A binder for this site on the DUF4347 domain-containing protein from Nisaea has to satisfy several kinds of chemistry at once. The surface is mostly loops, where prolines, alanines and leucines lie among histidines, charged side chains and exposed backbone, and a helical edge carries both positive and negative charges. The problem is to cover the nonpolar patches without stranding their polar neighbours.

The target sequence was: MAGYDTITSWDPVPAVDHLETIVAIDNRVPDSEFLLAALAVPAQTIRIGPDDDALSRILKTVRKSPGNRLVIICHGAPGALLLGEHTVTRDMLLTHRNTLSRIGRALRGAPISLYACSVAHGRDGRAFLAALASGTGCPVSASSLSVGDASKGGKWSLNTMVSTDPSRLPGRAEPSDAGPFDPDKLPAYQHLL

The starting nanobody was: QVQLQESGGGLVQAGGSLRLSCAASGRISKILLSGWYRQAPGKERELVATITDHGSTNYADSVRGRFTIARDNAKNTVYLQMNSLNPEDTAVYYCNALIIGSGSRSTEQYWGQGTQVTVSS

The two are predicted to dock like this:
């Protein structure tokens, strides 16, 4: 179980395979069309351009499809998502608490999965995830490691899960180690996130 | 083609300072993320510091308060100012960047060849 953080729970959050999926992907992700075509689940997708207000675009979409779980695919850094016009950091989350609350209410507490390298790394990473989970009221999963091509050291499993109520975390962030993707297609993706 | 070139490494006494530079050259539209990593003999490569294109920084706990990462966008150069050096900082330091090349809309990851930093007691 490489890199997983383990949390004990008595009332697990429903498994993500009982939920429909919204995918937000940053346009700067290399071969992003490949990743979208590799999704193994039906998903409503939105592309986030470099001039977009990412949180506002996500809110607009999740409000139209309440109760879905959210997948974000972008480049990452410790405690940061390179998503849209501005870097999404803990400080950004704290200054946009109203938007985060609205996203969380629209998701109805469904999980958020962050496919981005290193987001959960270190003190800054865990503080970022805590702010996102607190602001949305949703369980949040991310990786402290590289995400993507295994030949470059990446993995697609998410090893960190954070919630405002850790007793309610699911045992797994995703139904498989390939996340929401088809495991037969993923080995052809040749990049890190 | 984009290349990263580190400079500024060397030998320094404990308590001293060094400034590393990493210049990116080639067909560059934008640098989204720059970082410094280090690898001491017999250890895994570890993250030292990162800076995003909007100036958000992150530091490893072992260097926080002593090292400062900064960028000069006009020169496509990222710097690592290393103060209060101690022997545990001895390592090869590598520059890393996520860069959108001219004529591209997506990123590529680049690494420099590394520069040796040696801190003597």
């Amino acid at each position: 179980m490489a890199g997983y953080d383990t949390i004990t729970s008595w009332d697990p959050v429903p498994a993500v395979d009982h939920l429909e999926t919204i995918v937000a992907i940053d346009n700067r992700v290399p071969d992003s069309e490949f990743l979208l075509a590799a999704l193994a689940v039906p998903a409503q997708t939105i592309r986030i351009g470099p001039d977009d207000d990412a949180l506002s675009r996500i809110l607009k979409t999740v409000r139209k499809s309440p109760g879905n779980r959210l997948v974000i695919i972008c480049h990452g850094a410790p405690g940061a998502l390179l998503l849209g016009e501005h870097t999404v950091t803990r400080d950004m989350l704290l200054t946009h608490r109203n938007t985060l609350s609205r996203i969380g209410r629209a998701l109805r507490g469904a999980p958020i999965s962050l496919y981005a390298c290193s987001v959960a790394h270190g003190r800054d990473g865990r503080a970022f995830l805590a702010a996102l989970a607190s602001g949305t009221g949703c369980p949040v999963s991310a990786s402290s490691l590289s995400v993507g091509d295994a030949s470059k050291g990446g993995k697609w499993s998410l090893n960190t899960m954070v919630s405002t109520d850790p007793s309610r975390l699911p045992g797994r962030a995703e139904p498989s180690d390939a996340g929401p993707f088809d495991p037969d297609k993923l080995p052809a993706y040749q990049h890190l996130l | 083609q984009v290349q990263l070139q580190e400079s500024g490494g060397g030998l320094v006494q404990a308590g001293g300072s060094l400034r590393l530079s990493c210049a990116a050259s080639g067909r560059i539209s934008k640098i989204l993320l720059s970082g410094w990593y280090r690898q001491a003999p017999g250890k895994e490569r570890e993250l030292v510091a990162t800076i995003t294109d909007h100036g958000s920084t992150n530091y490893a706990d072992s260097v926080r308060g002593r090292f400062t990462i900064a960028r000069d966008n006009a020169k496509n150069t990222v710097y690592l100012q290393m103060n209060s050096l101690n022997p545990e900082d001895t390592a090869v330091y590598y520059c890393n960047a996520l860069i959108i090349g001219s004529g591209s809309r997506s990123t590529e990851q680049y690494w420099g060849q590394g520069t040796q930093v040696t801190v003597s007691s």

All structures and outcomes here were predicted, and none came from a binding measurement. Residues are numbered sequentially along each chain, not by an antibody scheme. Every replacement was in the binder, and each mutant was made from and compared with the template, the best design up to that point.

The first mutant combined Asp53 to Leu in CDR2 with Leu98 to His, Ile100 to Glu and Thr107 to Tyr in CDR3, and the modelled interaction became much weaker. In the template, Leu98 lay against target His75, Ile100 lay against target Arg28, and Thr107 hydrogen-bonded to both, while Asp53 only grazed target Thr87. The mutant could not be placed reliably. Disturbing so much of the CDR3 contact was a plausible cause, but no single replacement could be blamed.

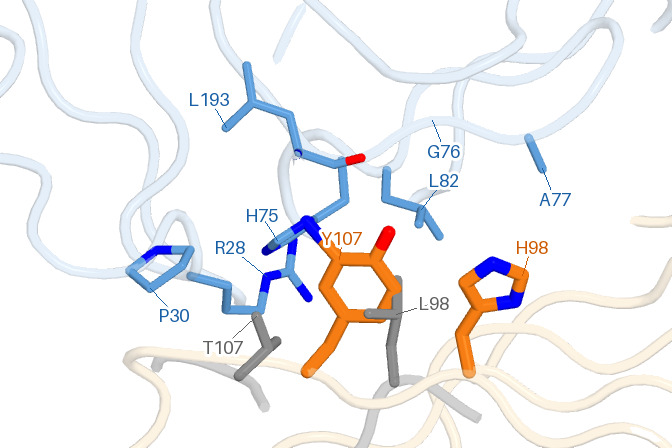
Thr107 to Tyr and Leu98 to His, with old side chains in gray, new ones in orange, and target residues including Arg28 and His75 in blue. Dashes in these pictures mark polar contacts in a single prediction; the text follows the consensus of the predictions, so the two can differ.

Leu33 to Asp in CDR1, with Arg105 to Gln in CDR3, greatly weakened the modelled interaction. Leu33 had covered target Ala77, a small nonpolar residue that offers a carboxylate little. The binder adopted a different pose, in which Asp33 formed a salt bridge with target Lys185. Arg105 had sat near the like charge of target Arg47, and Gln105 found no lasting partner.

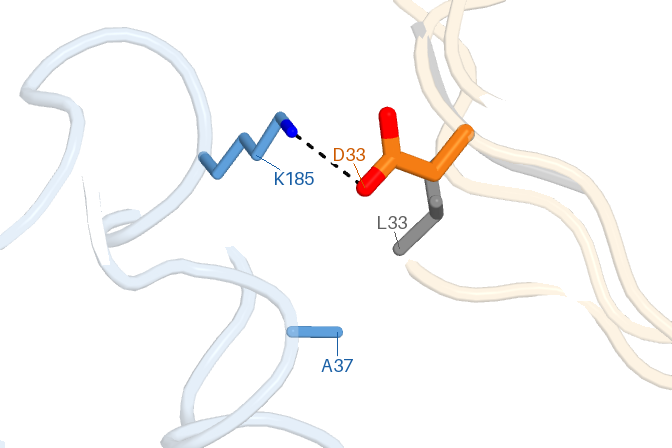
Leu33 to Asp near target Ala37 and Lys185, with the old binder superimposed on the new pose.

With His54 to Arg and Asn58 to Ile in CDR2, plus Arg105 to Leu and Ser106 to Val in CDR3, the modelled interaction was far weaker. Val106 extended its contact from target Arg28 to Val29 and Pro30, while Leu105 hardly reached the surface. Position 54 traded a hydrogen bond to the backbone of target Glu85 for one to His86. Ile58 could not keep the hydrogen bond to target Asp124, and binder Thr107 lost part of its bonding pattern, so lost polar contacts may have outweighed the added packing.

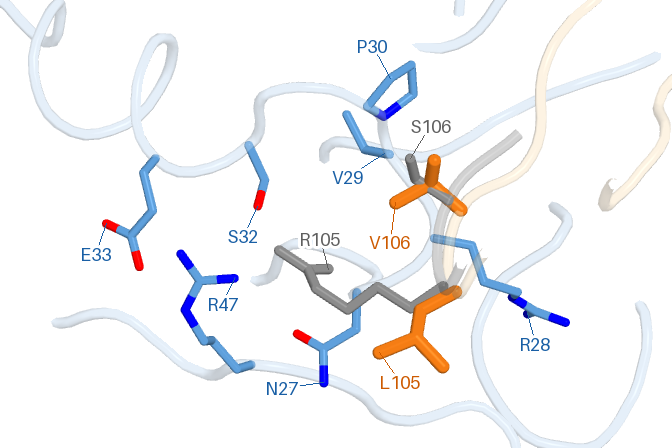
Ser106 to Val and Arg105 to Leu beside target Asn27, Arg28, Val29 and Pro30.

Pairing Leu32 to Gly in CDR1 with Thr52 to Asp in CDR2 made the modelled interaction much weaker. No dependable pose emerged. Glycine removed the side chain that had rested on target Arg28, and aspartate put a charge where threonine had skimmed target Leu82 and Thr87. Either could have been costly.

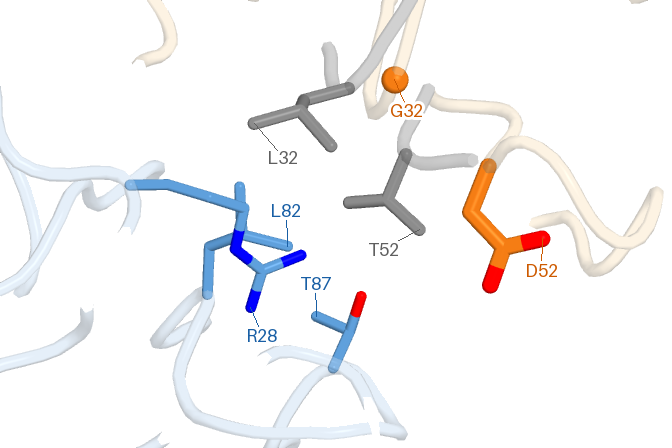
Thr52 to Asp and Leu32 to Gly with target Arg28, Leu82 and Thr87.

Leu32 to Glu came with Arg105 to Tyr, and the modelled interaction weakened sharply. Glu32 replaced the leucine's packing on target Arg28 with a salt bridge, while Tyr105 made only glancing contact. The pose shifted, bringing binder Glu108 and Gln109 into hydrogen bonds with the target's C-terminal residues and taking binder His54 off target His86. A complementary charge pair was not enough to make this combination favourable.

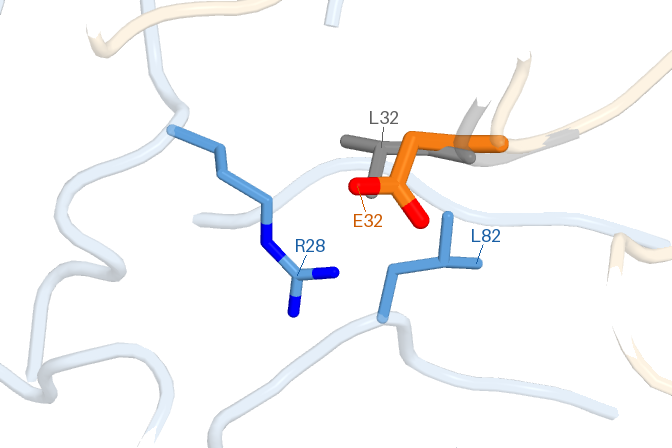
Leu32 to Glu next to target Arg28 and Leu82.

The mutant carrying Leu33 to Ile and Arg105 to Lys gave a weaker modelled interaction. Ile33 kept the contact with target Ala77 and added Leu82, and Lys105 just brushed target Asn27. Elsewhere, binder Ile100 and Ser106 came away from target Arg28, and binder Thr107 lost its backbone-to-backbone hydrogen bond there. This loosening of CDR3 probably mattered more than the gain in CDR1.

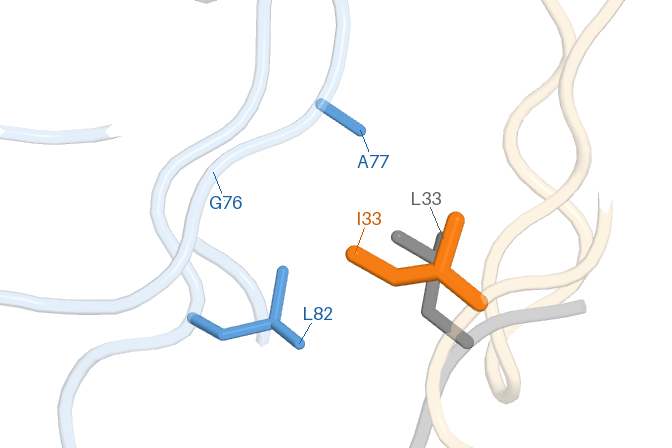
Leu33 to Ile with target Gly76, Ala77 and Leu82.

Thr52 to Leu together with Thr107 to Ser made the modelled interaction stronger. Serine retained the hydroxyl and the hydrogen bonds to target His75 and the Arg28 backbone, although it lacked threonine's methyl group and no longer packed against His75. Leu52 spread the light contact with target Leu82 and Thr87 to Ala77 and Ala80, largely nonpolar surroundings suited to leucine. Binder Glu108 also settled against target Pro30. The two contributions could not be separated, and both replacements entered the template.

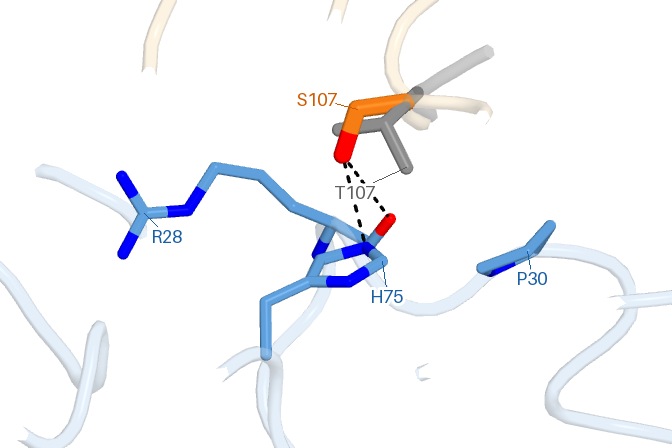
Thr107 to Ser among target Arg28, Pro30 and His75.

When Asn58 to Asp, Arg105 to Leu, Ser107 to Tyr and Glu108 to Gln were made together, the modelled interaction became far weaker. There was no trustworthy pose to inspect. Asn58 had hydrogen-bonded to target Asp124, which an aspartate might repel, and Glu108 had bonded to target His191. A rigid ring at position 107 might also have upset the bonds to target Arg28 and His75.

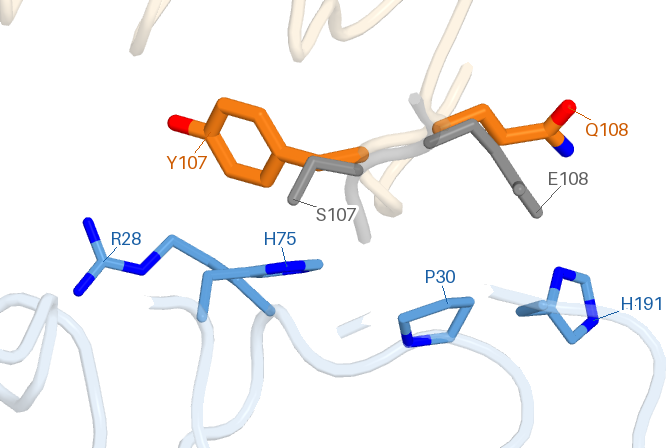
Ser107 to Tyr and Glu108 to Gln, overlaid on the template's pose, with target Arg28, Pro30, His75 and His191.

Leu98 to Ile with Arg105 to Tyr weakened the modelled interaction. Ile98 lay on target His75 as leucine had, and Tyr105, like the arginine in this template, scarcely met target Asn27 and Arg28. The contacts did not explain the loss.

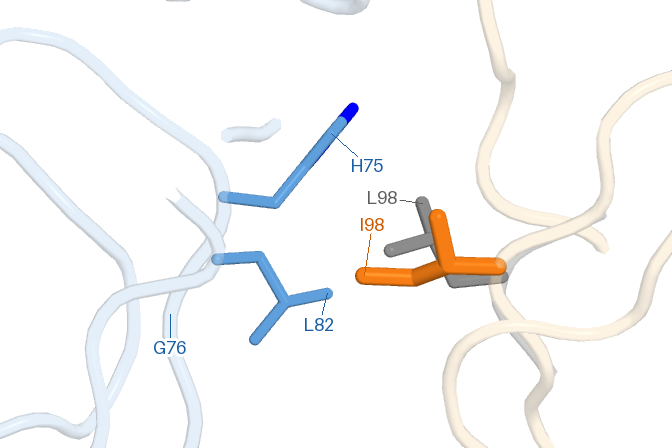
Leu98 to Ile beside target His75, Gly76 and Leu82.

After Leu52 to Met in CDR2 and Gln109 to Tyr in CDR3, the modelled interaction was weaker. Met52 pressed more fully on target Ala80 and Thr87 than leucine had. Tyr109 kept glutamine's contact with target Leu192 and its hydrogen bond to the Leu193 backbone, and added packing on Leu193. More contact did not mean a better design here, and the reason was unclear.

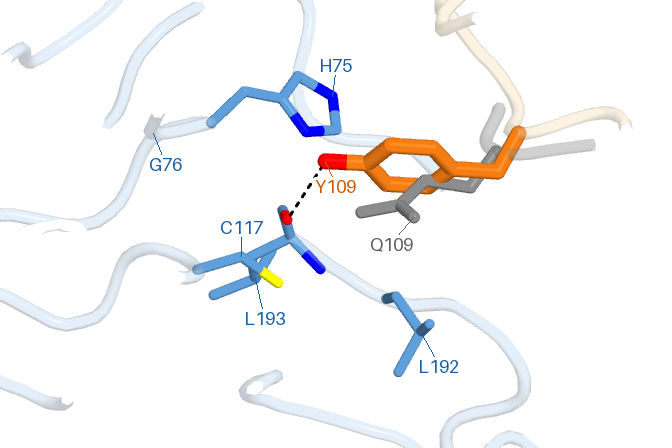
Gln109 to Tyr with target His75, Cys117, Leu192 and Leu193.

Asn58 to Arg and Ser106 to Tyr produced a stronger modelled interaction. Arg58 still lay against target Pro78 and Asp124, but its hydrogen bond now went to the Pro78 backbone instead of Asp124. Its positive charge may have suited the nearby acid, although no salt bridge appeared. Tyr106 met target Arg28 and Pro30 as serine had, with a ring that could plausibly cover them better. Binder Asp61 exchanged its salt bridge with target Arg123 for a bond to that residue's backbone. Both replacements were carried forward.

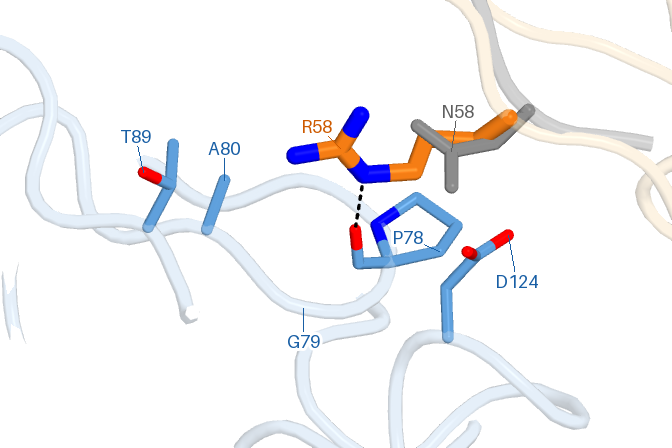
Asn58 to Arg near target Pro78, Gly79 and Asp124.

Tyr106 to Ser, combined with Ser107 to Lys, left the modelled interaction much weaker. The binder had no well-defined placement. Serine at position 106 had supported a pose in earlier templates, so suspicion fell more on Lys107, which may have disrupted the hydrogen bonds to target Arg28 and His75. Removing the ring from target Arg28 and Pro30 could have added to the loss.

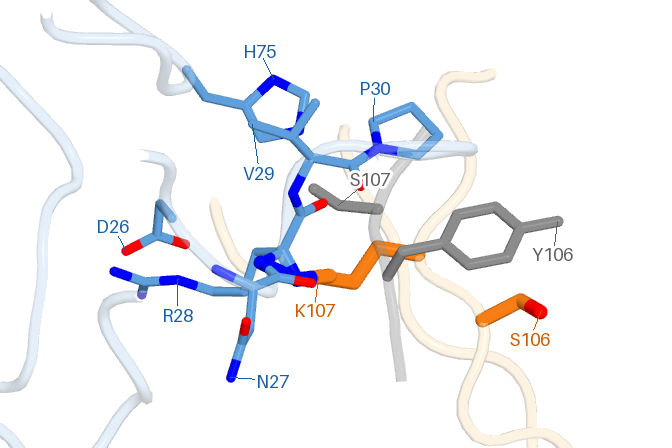
Ser107 to Lys and Tyr106 to Ser with target Asp26, Arg28, Pro30 and His75.

For Thr50 to Asp in CDR2 with Tyr106 to Val, the modelled interaction was far weaker. Val106 kept the contacts with target Arg28 and Pro30 and added Val29, but Asp50 lost threonine's light touch on target Ala77 and Pro78. Binder Leu47 also left target His121, and binder Arg58 left target Asp124. A carboxylate facing the nonpolar alanine and proline may have unsettled that side of the interface.

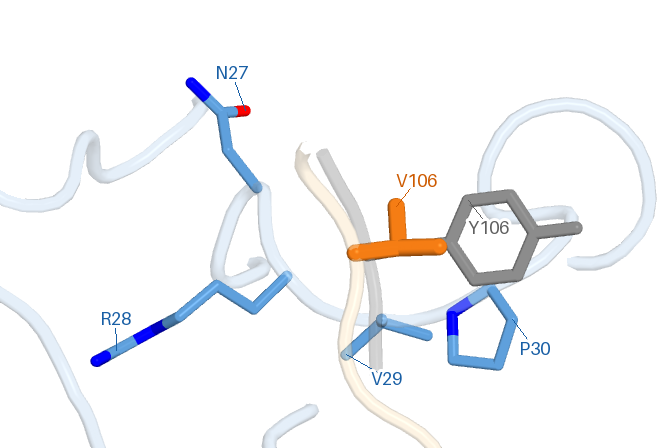
Tyr106 to Val alongside target Asn27, Arg28, Val29 and Pro30.

Tyr59 to Val in CDR2 and Tyr106 to Leu led to a weaker modelled interaction. Position 59 stayed at the fringe of target Asp124 with either side chain. Leu106 held on to target Arg28 but no longer covered Pro30. Aromatic rings often stack well on proline, so losing the tyrosine was the likelier cause.

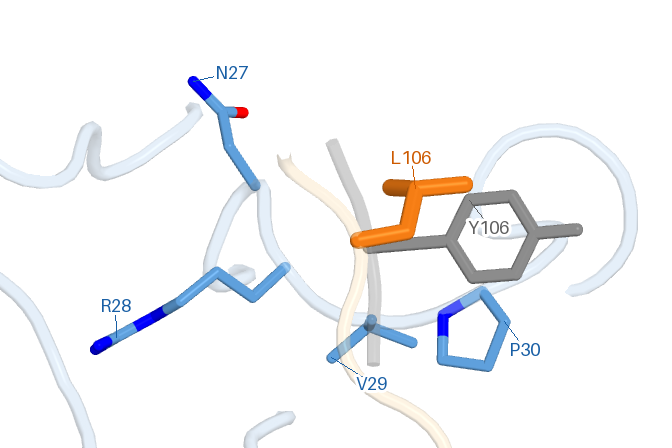
Tyr106 to Leu with the target loop from Asn27 to Pro30.

A mutant with Leu32 to Tyr, Leu33 to Ile, Glu108 to Asp and Gln109 to His strengthened the modelled interaction. Both CDR1 leucines had rested on target Leu82 in this template. Now Tyr32 spanned target Leu82 and Arg28, and Ile33 lay on target Ala77. Asp108 kept the hydrogen bond to target His191 but gave up Pro30, and His109 preserved glutamine's contacts with target Leu192 and Leu193. Binder Ser107 retained its backbone pairing with target Arg28, while its other bonds gave way to a backbone hydrogen bond with target His75. Broader coverage by CDR1 may have supplied the gain, though no replacement was tested alone. All four joined the template.

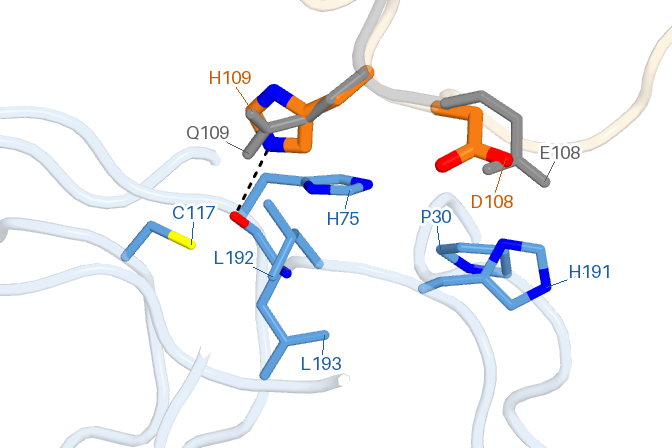
Gln109 to His and Glu108 to Asp with target Pro30, His191, Leu192 and Leu193.

Asp53 to Thr with Ser107 to Arg left the modelled interaction essentially unchanged. Arg107 kept serine's backbone bonds and added a salt bridge to target Asp26 and hydrogen bonds to target His75 and the Leu82 backbone, showing that a long side chain could fit. However, it sat near the positive charge of target Arg28, and binder Tyr32 lost contact with that residue, which may have offset the gains. Thr53 dropped a marginal contact with target Thr87. The template was retained.

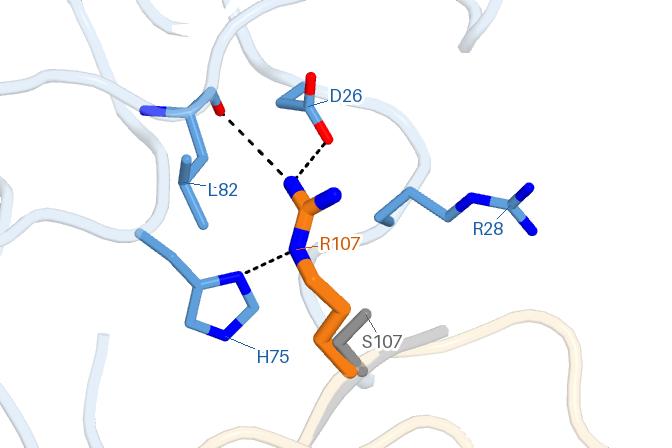
Ser107 to Arg among target Asp26, Arg28, His75 and Leu82.

With Tyr32 to Lys and Thr50 to Ser, the modelled interaction stayed about level. Lys32 still lay on target Leu82, but brought a like charge near target Arg28 in place of the ring's packing, and Ser50 had less contact with target Pro78. New contacts, including binder Leu52 on target Ala77 and binder Ser107 on target His75, may have compensated. Neither replacement was kept.

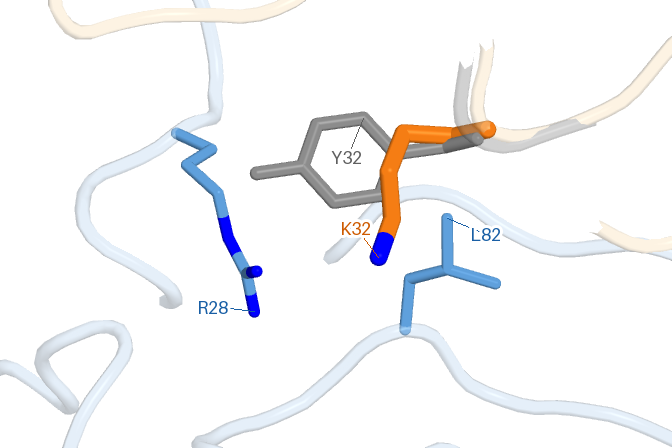
Tyr32 to Lys beside target Arg28 and Leu82.

The best design overall carried Leu32 to Tyr, Leu33 to Ile, Thr52 to Leu, Asn58 to Arg, Ser106 to Tyr, Thr107 to Ser, Glu108 to Asp and Gln109 to His. Its modelled interaction was much stronger than that of the starting nanobody, and its interface was predicted with confidence.

Its sequence was: QVQLQESGGGLVQAGGSLRLSCAASGRISKIYISGWYRQAPGKERELVATILDHGSTRYADSVRGRFTIARDNAKNTVYLQMNSLNPEDTAVYYCNALIIGSGSRYSDHYWGQGTQVTVSS

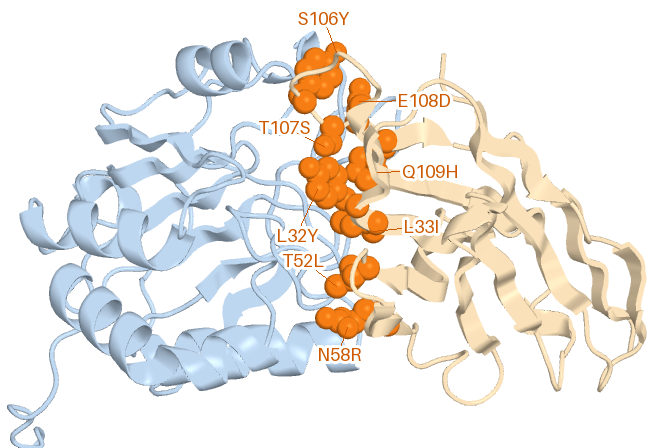
The whole final complex, with the target in pale blue, the binder in pale orange, and side chains that differ from the start as orange spheres.

The predictions favoured a CDR3 that engaged target Arg28, Pro30, His75 and the C-terminus together. On the binder, that meant leucine at 98, tyrosine at 106, and a residue at 107 that preserved backbone pairing with target Arg28, where serine sufficed and arginine was tolerated. An acid at binder position 108 bonded to target His191, and histidine or glutamine at 109 bonded to the target Leu193 backbone.

Around target Ala77, Pro78 and Leu82, the predictions favoured uncharged packing from binder Tyr32, Ile33, Thr50 and, more lightly, Leu52, although Lys32 with Ser50 was tolerated. Binder Arg58 supplied a donor to the target Pro78 backbone. The framework also took part, with Leu47 on target Pro78 and His121, Arg45 bonded to the target Lys152 backbone, and Asp61 and Arg64 paired with target Arg126 and Asp124, respectively.

The cautions are tentative, because replacements always came in groups. The modelled interaction was much weaker in every mutant with a new acid at binder position 32, 33, 50, 52, 58 or 100, or with tyrosine or lysine at 107. It also weakened whenever binder Arg105 was replaced, although that residue's sparse contacts gave no reason why. On balance, the predictions favoured keeping carboxylates off the nonpolar patches and preserving the hydrogen bonds to the target's backbone over simply adding contacts.